Side-chain swaps in an antibody against an ABM domain protein

The target is an ABM domain-containing protein from Actinomycetota: MHAVVARSTINDFERGRQYLREKGIPSISQAPGFVAAQWVRLDEKTGTSMLTFESEEAANAAAEMLRTNPPAGDAVTINSIEVGEVVERV

The starting antibody Fv, numbered sequentially along each chain, is: VH: EVQLVQSGAEVKKPGESLKISCKASGYKFTGYLIGWVRQMPGKGLEWMGIIFIVFSVTRYSPSFQGQVTISADKSISTAYLQWSSLKASDTAMYYCARGDFISWSMDYWGQGTLVTVSS VL: DIQMTQSPSSLSASVGDRVTITCQASQDIHISLNWYQQKPGKAPKLLIYDSSHQETGVPSRFSGSGSGTDFTLTISSLQPEDIATYYCQQSMRPPQITFGQGTKVEIK

Computed backbone of the complex, before any changes:
């Protein structure tokens, strides 16, 4: 398993959360090889996410798509996208 | 300057095979979906299927599953729609369109390929 | 399957009229609805995405609204070049995509 790890600036938390629930989650849930995801609020303006995929190939493809066409809106700005191996998961 | 340029009109007989093309330019091909839409003469739009270019994974409408093949060649930024054995009822206009991964809107469309299948 | 029903099937209006087209989904699709214009003999063109967001380059007279099951495309002042068939399209469960049957708009 591999994960796409993103770091973001939260400009408008409530609009960002609504967009994620209504558009982001439905779309990412259909990505080939998708397993699970978590979006975490670290503080008022800082978020991070982990999107877990069955394979490194699937994770890299998802990362490429997000880098090329990041989610619409100004509620959240993605600052970085990295791919890494999932070492442990429960 | 996003463009989708489709191959030219086709006149075919029942039972013949056909592969039509959709060449994309002006954007990063792997960053988007390509969808295929059928429009029968005088009728509305019908979604046939899409391809996740970067994943090389195709999803079909139930009505078109097993009826056509959707594929792409990343090296030449080209998507394809293919029939192994055409029927007269395949006579229609066929559009390719670029799809956004999040909104699933089709923001740029090819000019269309008219396929005529008759004896 | 999510069914999309447009109303009316066709309409005729005068230049300058306010035109409304409705689209009804068979189940809740939140804001996952897009609108297209297809002029005679041309490919479709995206007008509105995510219910109310105007695509770049679309005239300001076109607007969209709605959420849940009921959606509206409004042309605030109909122009001669707006003669077209208009389609709604849902995307609530991608890659499931459903178009409405279309609404033909003519100038009387």
């Amino acid at each position: 398993m591999h994960a796409v790890v993103a770091r973001s600036t939260i400009n408008d938390f409530e609009r960002g959360r609504q967009y994620l629930r209504e558009k982001g989650i439905p779309s990412i849930s259909q990505a080939p090889g998708f397993v699970a995801a978590q979006w975490v609020r670290l503080d008022e303006k800082t978020g991070t996410s982990m999107l877990t995929f069955e394979s490194e190939e699937a994770a890299n493809a998802a990362a490429e798509m997000l880098r090329t066409n990041p989610p619409a809106g100004d509620a959240v700005t993605i600052n970085s996208i990295e791919v890494g191996e999932v070492v442990e998961r429960v | 300057e996003v463009q989708l340029v489709q191959s030219g009109a086709e006149v075919k007989k029942p039972g013949e095979s056909l592969k039509i093309s959709c060449k994309a330019s002006g954007y990063k091909f792997t960053g988007y979906l390509i969808g295929w839409v059928r429009q029968m003469p005088g009728k509305g739009l019908e979604w046939m299927g899409i391809i996740f270019i970067v994943f090389s994974v195709t999803r079909y409408s139930p009505s078109f599953q097993g009826q056509v093949t959707i594929s792409a060649d990343k090296s030449i930024s080209t998507a394809y729609l293919q029939w192994s054995s055409l029927k007269a009822s395949d006579t229609a206009m066929y559009y390719c369109a670029r799809g956004d991964f999040i909104s699933w809107s089709m923001d740029y469309w090819g000019q269309g390929t008219l396929v005529t299948v008759s004896s | 399957d999510i069914q999309m029903t447009q109303s009316p099937s066709s309409l005729s209006a005068s230049v300058g009229d306010r035109v409304t087209i409705t689209c009804q989904a068979s189940q809740d699709i939140h804001i996952s609805l897009n609108w297209y214009q297809q002029k005679p003999g041309k490919a479709p063109k995206l007008l509105i995405y995510d219910s109310s967001h105007q695509e770049t380059g679309v005239p300001s007279r076109f607007s969209g609204s709605g959420s849940g099951t009921d959606f509206t495309l409004t042309i605030s002042s109909l122009q001669p070049e707006d003669i077209a068939t208009y389609y709604c399209q849902q995307s609530m469960r991608p890659p499931q995509i459903t178009f409405g049957q279309g609404t033909k708009v003519e100038i009387k």

All structures and binding effects here are model predictions, and none has been measured.

What happens when VH Gly31 goes to Ala, VH Phe55 to Tyr and VL Ile31 to Thr? Gly31 grazes target Met65, Thr68 and Asn69, Ile31 grazes target Glu22 and Lys23, and Phe55, in CDR-H2, packs against target Pro32, Ala58, Ala61, Ala62 and Met65. Predicted binding is reduced, and the starting design remains the template. The variant has no reliable pose. A hydroxyl may sit poorly in Phe55's nonpolar patch, though either other swap could be responsible.

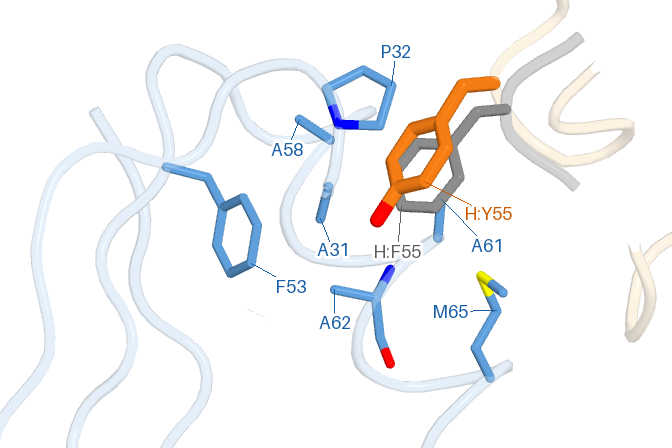
VH Phe55 to Tyr near target Pro32, Ala58, Ala61, Ala62 and Met65, with the old side chain gray, the new one orange and the target blue. Throughout, dashed lines are the polar contacts of just the one model drawn; the text goes by what most predictions agree on, which may be fewer bonds.

How does VH Ser103 to Thr fare? This CDR-H3 serine only brushes target Lys23. The swap is computed to be favorable, giving a new template. Thr103 makes a backbone hydrogen bond to Lys23, and VH Trp104 gains a hydrogen bond to target Ser27. Threonine's branched side chain may steady the loop against this helix.

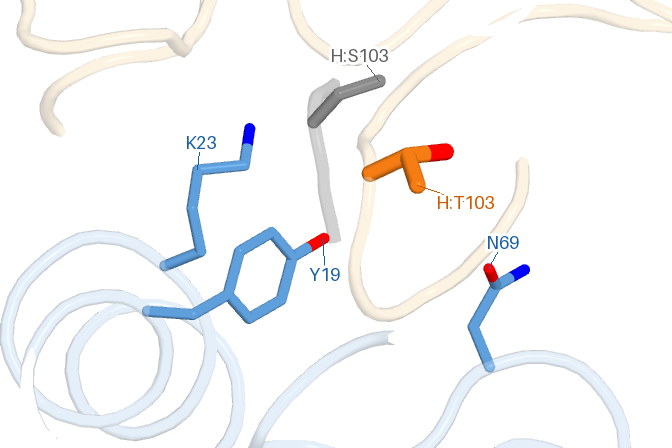
VH Ser103 to Thr beside target Tyr19, Lys23 and Asn69.

What about VH Tyr32 to His, VL Ile31 to Val and VL Tyr49 to Asn? In the template, Tyr32 lightly touches target Thr68, Ile31 rests on target Lys23, and Tyr49, in the framework, has no lasting target contact. Predicted binding is sharply reduced, and the swaps are dropped. With no dependable pose, contacts cannot explain the loss, although every swap here shrinks a side chain.

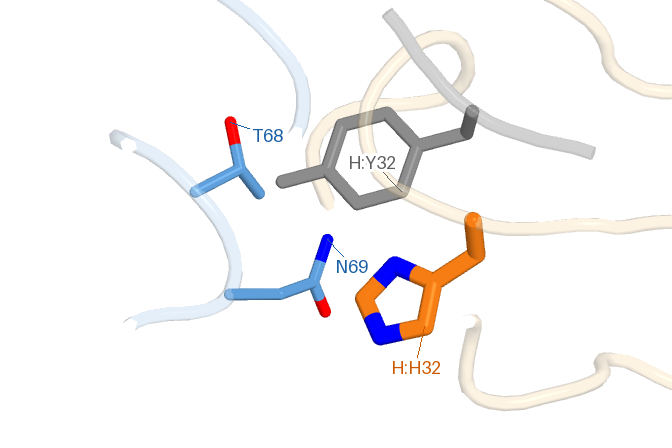
VH Tyr32 to His beside target Thr68 and Asn69.

Suppose VH Tyr32 goes to Phe, VH Val54 to Ala and VL His30 to Leu? Tyr32 skims target Thr68, Val54 packs on target Ala61, and His30 lies against target Glu22. Predicted binding improves, and all three enter the template. Phe32 packs on target Asn69, Ala54 meets both Ala61 and target Met65, and Leu30 keeps Glu22, joined by VL Ile31. VH Phe101 and Trp104 lose their hydrogen bonds to target Ser27. Closer nonpolar packing may outweigh that loss, but no single swap can be credited.

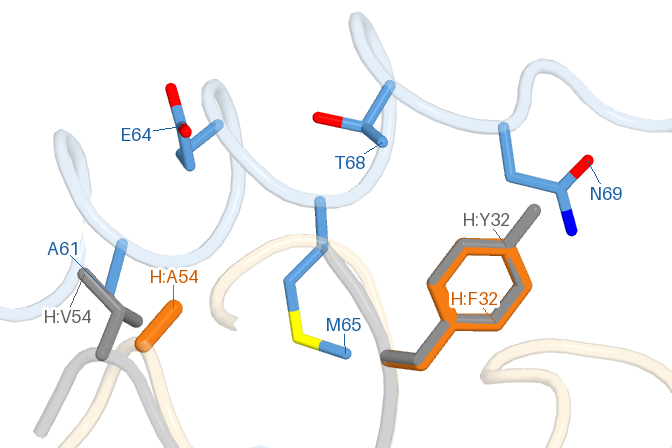
VH Val54 to Ala and Tyr32 to Phe near target Ala61, Met65, Thr68 and Asn69, with the old binder laid onto the new pose.

What comes of VL Arg93 to Thr with VL Pro94 to Leu, in CDR-L3? Arg93 has no steady target contact, and Pro94 just reaches target Pro26, Ser27 and Gln30. The pair is computed to be favorable and is carried forward. Thr93 brushes Gln30, Leu94 makes a backbone hydrogen bond to it, and VH Arg59 bonds to its backbone. VH Phe101 gains target Ala62, while VL Asp50 loses its salt bridge to target Lys23. Replacing proline frees a backbone NH and loosens the loop, which may help it engage Gln30.

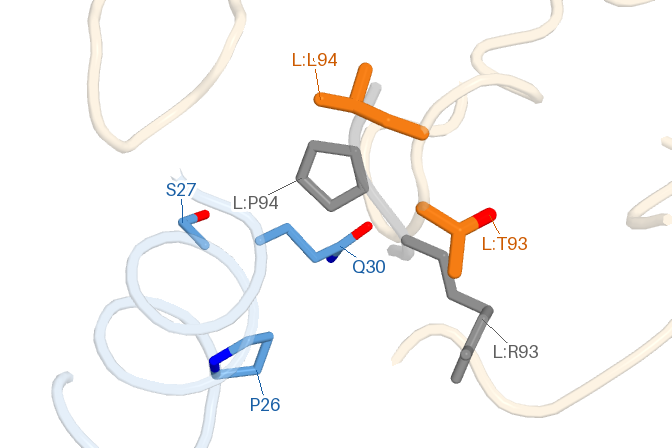
VL Pro94 to Leu and Arg93 to Thr beside target Pro26, Ser27 and Gln30.

What if VH Phe55 goes to Val, Asp100 to Arg and Trp104 to Phe? Phe55 covers its nonpolar patch, Asp100 hydrogen-bonds to target Asn69, and Trp104 packs on target Ser27 and Gln30. Predicted binding is essentially unchanged, so the template stays. Val55 touches only target Pro32 and Glu57, Arg100 packs on Asn69, and Phe104 keeps only Ser27. New backbone hydrogen bonds from VH Gly31 to target Thr68 and Asn69 may offset the lost packing.

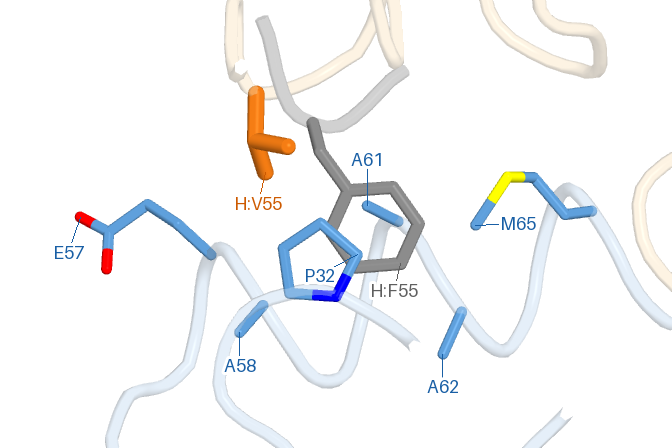
VH Phe55 to Val near target Pro32, Glu57, Ala61 and Met65.

How does VH Phe32 to Val do alone? The CDR-H1 ring packs on target Asn69. This swap is computed to be unfavorable and is set aside. Valine merely grazes target Met65, Thr68 and Asn69. VH Asp100 loses its hydrogen bond to Asn69, and VH Phe101 loses target Ile28. Despite some gains elsewhere, this suggests that the ring both reaches the target and supports neighboring CDR-H3.

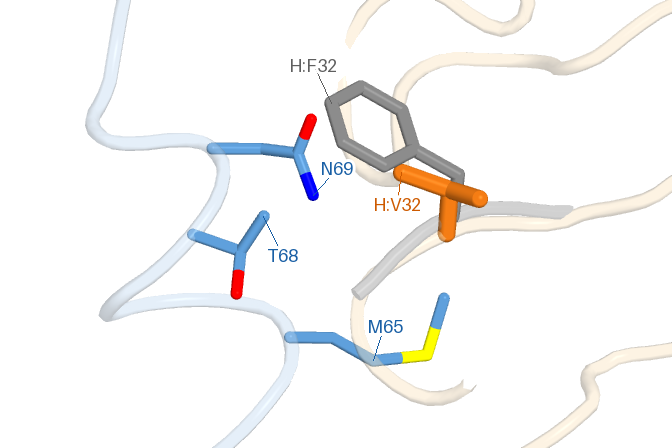
VH Phe32 to Val beside target Met65, Thr68 and Asn69.

What follows from VH Trp104 to Phe with VL Ser91 to Ala? Trp104 spans target Ser27 and Gln30, while Ser91 hydrogen-bonds to target Lys23 through both backbone and side chain. Predicted binding is reduced, and neither swap is kept. The smaller ring misses Gln30, and alanine, lacking a hydroxyl, retains only the backbone bond. Either loss could matter.

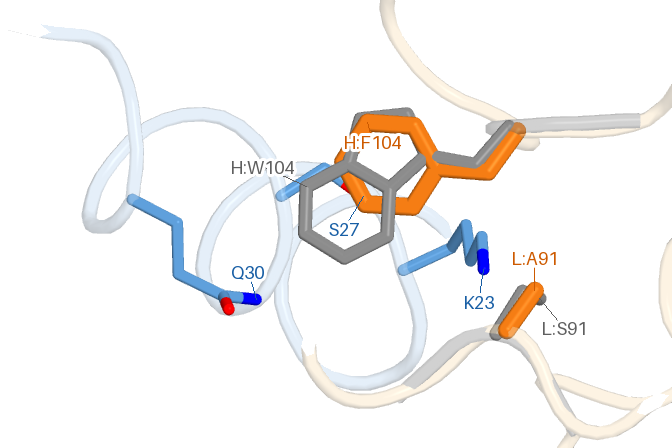
VH Trp104 to Phe and VL Ser91 to Ala near target Lys23, Ser27 and Gln30.

And VH Trp104 to Phe alongside VH Lys28 to Ser and VL Gln96 to Ser? Trp104 lies on target Ser27 and Gln30, Lys28 forms a salt bridge with target Glu64 and packs on target Thr68, and Gln96 makes no steady contact. The combination is computed to be unfavorable, leaving the template in place. Ser28 scarcely reaches Thr68, Phe104 again misses Gln30, and VL Ser91 loses its backbone bond to target Lys23. The missing salt bridge is a plausible contributor.

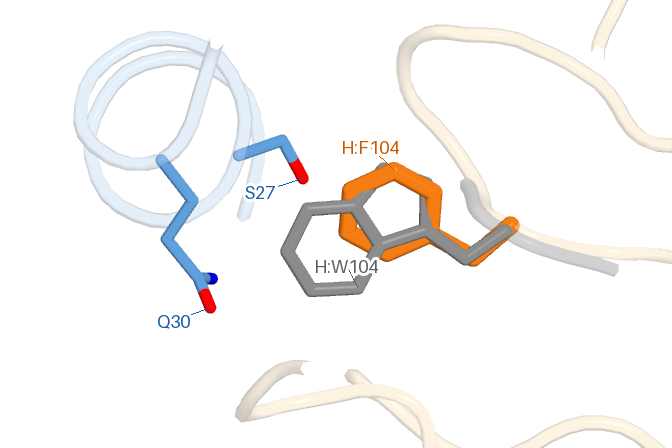
VH Trp104 to Phe beside target Ser27 and Gln30.

What do VH Lys28 to Ser, VH Phe55 to Val and VL Ser91 to Ala do together? The old residues hold target Glu64, the patch around target Ala61, and target Lys23, respectively. Predicted binding is greatly reduced, and the variant is discarded. Ser28 hydrogen-bonds to Glu64 without the charge pairing, Val55 reaches only target Pro32 and Glu57, and Ala91 keeps just its backbone bond. VH Ala54 also loses target Met65, so the hold on that helix probably loosens.

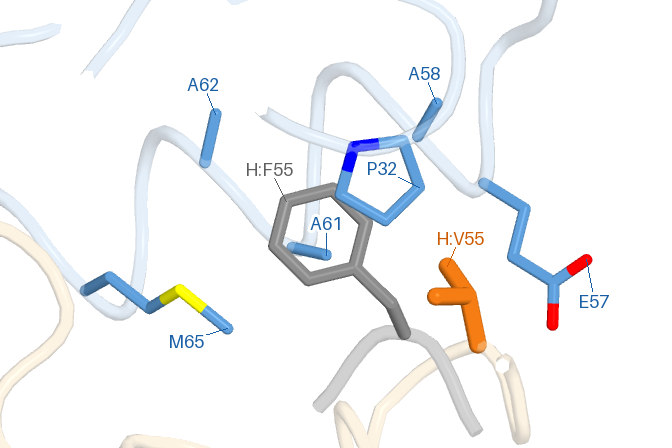
VH Phe55 to Val near target Pro32, Glu57, Ala58 and Ala62.

What about just VH Lys28 to Ser and Phe55 to Val? Both old residues touch the same target helix, Lys28 at Glu64 and Thr68, and Phe55 from Ala58 to Met65. Again the swaps are computed to be strongly unfavorable, and the template stands. The new contacts at both positions match the previous variant's, whose large drop therefore does not require the VL Ser91 swap. Since Val55 was tolerated in a variant that kept Lys28 and carried Arg100, weakening both holds on this helix may be what costs so much.

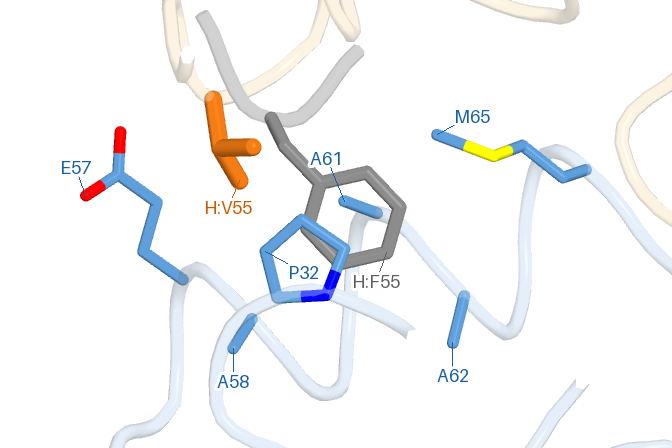
VH Phe55 to Val near target Pro32, Glu57, Ala61 and Met65.

What is the effect of VL His53 to Thr? This CDR-L2 histidine has no persistent target contact. Predicted binding is about the same, and the template keeps histidine. Threonine also stays clear of the target, which likely explains the indifference.

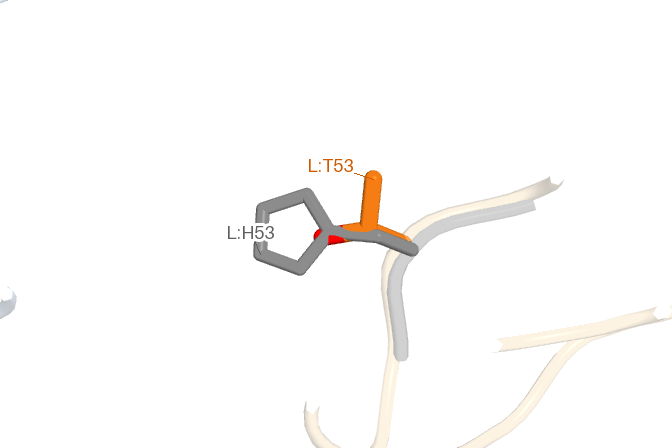
VL His53 to Thr, with no target residue close enough to be drawn.

How does VH Phe55 to Arg turn out? The ring sits on target Pro32, Ala58, Ala61, Ala62 and Met65. Predicted binding is heavily reduced, and phenylalanine stays. The antibody adopts a different pose, with Arg55 packing on target Gln30 and Phe34 and hydrogen-bonding to the Phe34 backbone. The original patch offers little to satisfy a charge, which probably drives the rearrangement.

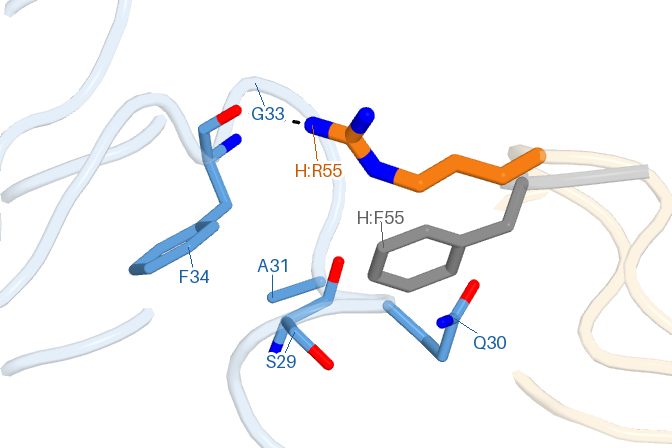
VH Phe55 to Arg near target Gln30, Ala31 and Phe34, with the old binder laid onto the new pose.

What happens with VL Leu94 to Ile? Leu94 makes a backbone hydrogen bond to target Gln30. The swap leaves predicted binding practically unchanged and is not adopted. Ile94 makes the same bond, although VH Ile102 loses its packing on target Ile28. The backbone seems to matter more here than side-chain branching.

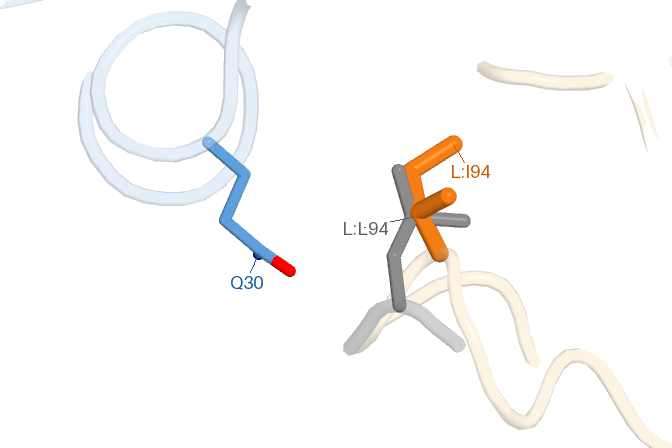
VL Leu94 to Ile beside target Gln30.

What of VH Phe32 to Pro, Leu33 to Ile and Phe52 to Tyr? These residues pack on target Asn69, Met65 and Pro32, respectively. The set is computed to be very unfavorable and is not kept. Pro32 and Ile33 in VH make only glancing contacts, and VH Phe101 loses target Ile28, though Tyr52 adds Met65 and VL Asp50 regains its salt bridge to target Lys23. Losing the ring at VH position 32 may hurt as it did with valine, but the swaps cannot be separated.

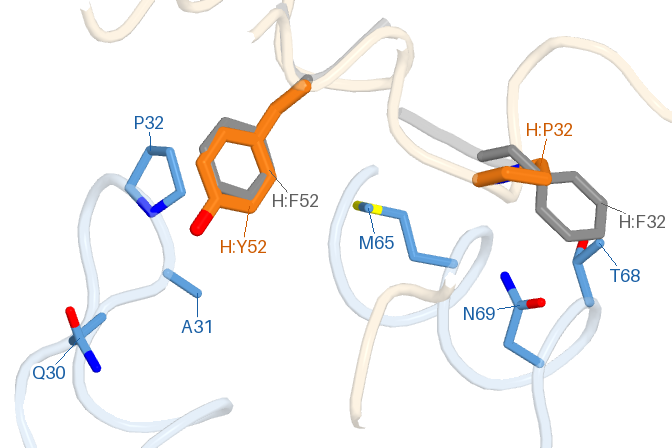
VH Phe52 to Tyr and Phe32 to Pro near target Pro32, Met65, Thr68 and Asn69.

The best design carries VH Tyr32 to Phe, Val54 to Ala and Ser103 to Thr, plus VL His30 to Leu, Arg93 to Thr and Pro94 to Leu. Its predicted binding is greatly improved over the start, and its interface is confidently modelled.

Its sequence is: VH: EVQLVQSGAEVKKPGESLKISCKASGYKFTGFLIGWVRQMPGKGLEWMGIIFIAFSVTRYSPSFQGQVTISADKSISTAYLQWSSLKASDTAMYYCARGDFITWSMDYWGQGTLVTVSS VL: DIQMTQSPSSLSASVGDRVTITCQASQDILISLNWYQQKPGKAPKLLIYDSSHQETGVPSRFSGSGSGTDFTLTISSLQPEDIATYYCQQSMTLPQITFGQGTKVEIK

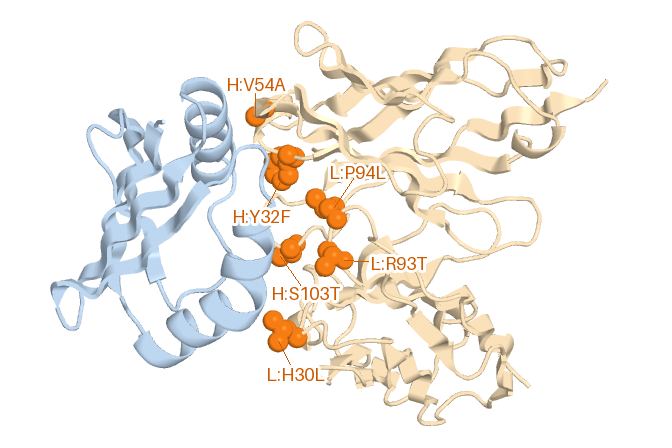
The final complex, with the target pale blue, the binder pale orange and side chains that differ from the start as orange spheres.

For this target, the predictions favor nonpolar cover across two helices, edged with polar contacts. VH Phe55 covers the patch around target Pro32, Ala61 and Met65, with small VH Ala54 beside it, and VH Phe101 bridges the helices from target Ile28 to Leu66. At the edge, they favor a positive charge at VH 28 facing target Glu64 and a phenyl ring at VH 32 against target Asn69.

Along the other helix, the favored arrangement has threonine at VH 103 and serine at VL 91 by target Lys23, tryptophan at VH 104 over target Ser27 and Gln30, and leucine or isoleucine at VL 94 with its backbone bonded to Gln30. Several of these preferences rest on combined swaps. The clearest things to avoid, by these predictions, are arginine at VH 55, a small residue such as valine at VH 32, and shrinking VH Lys28 and Phe55 together.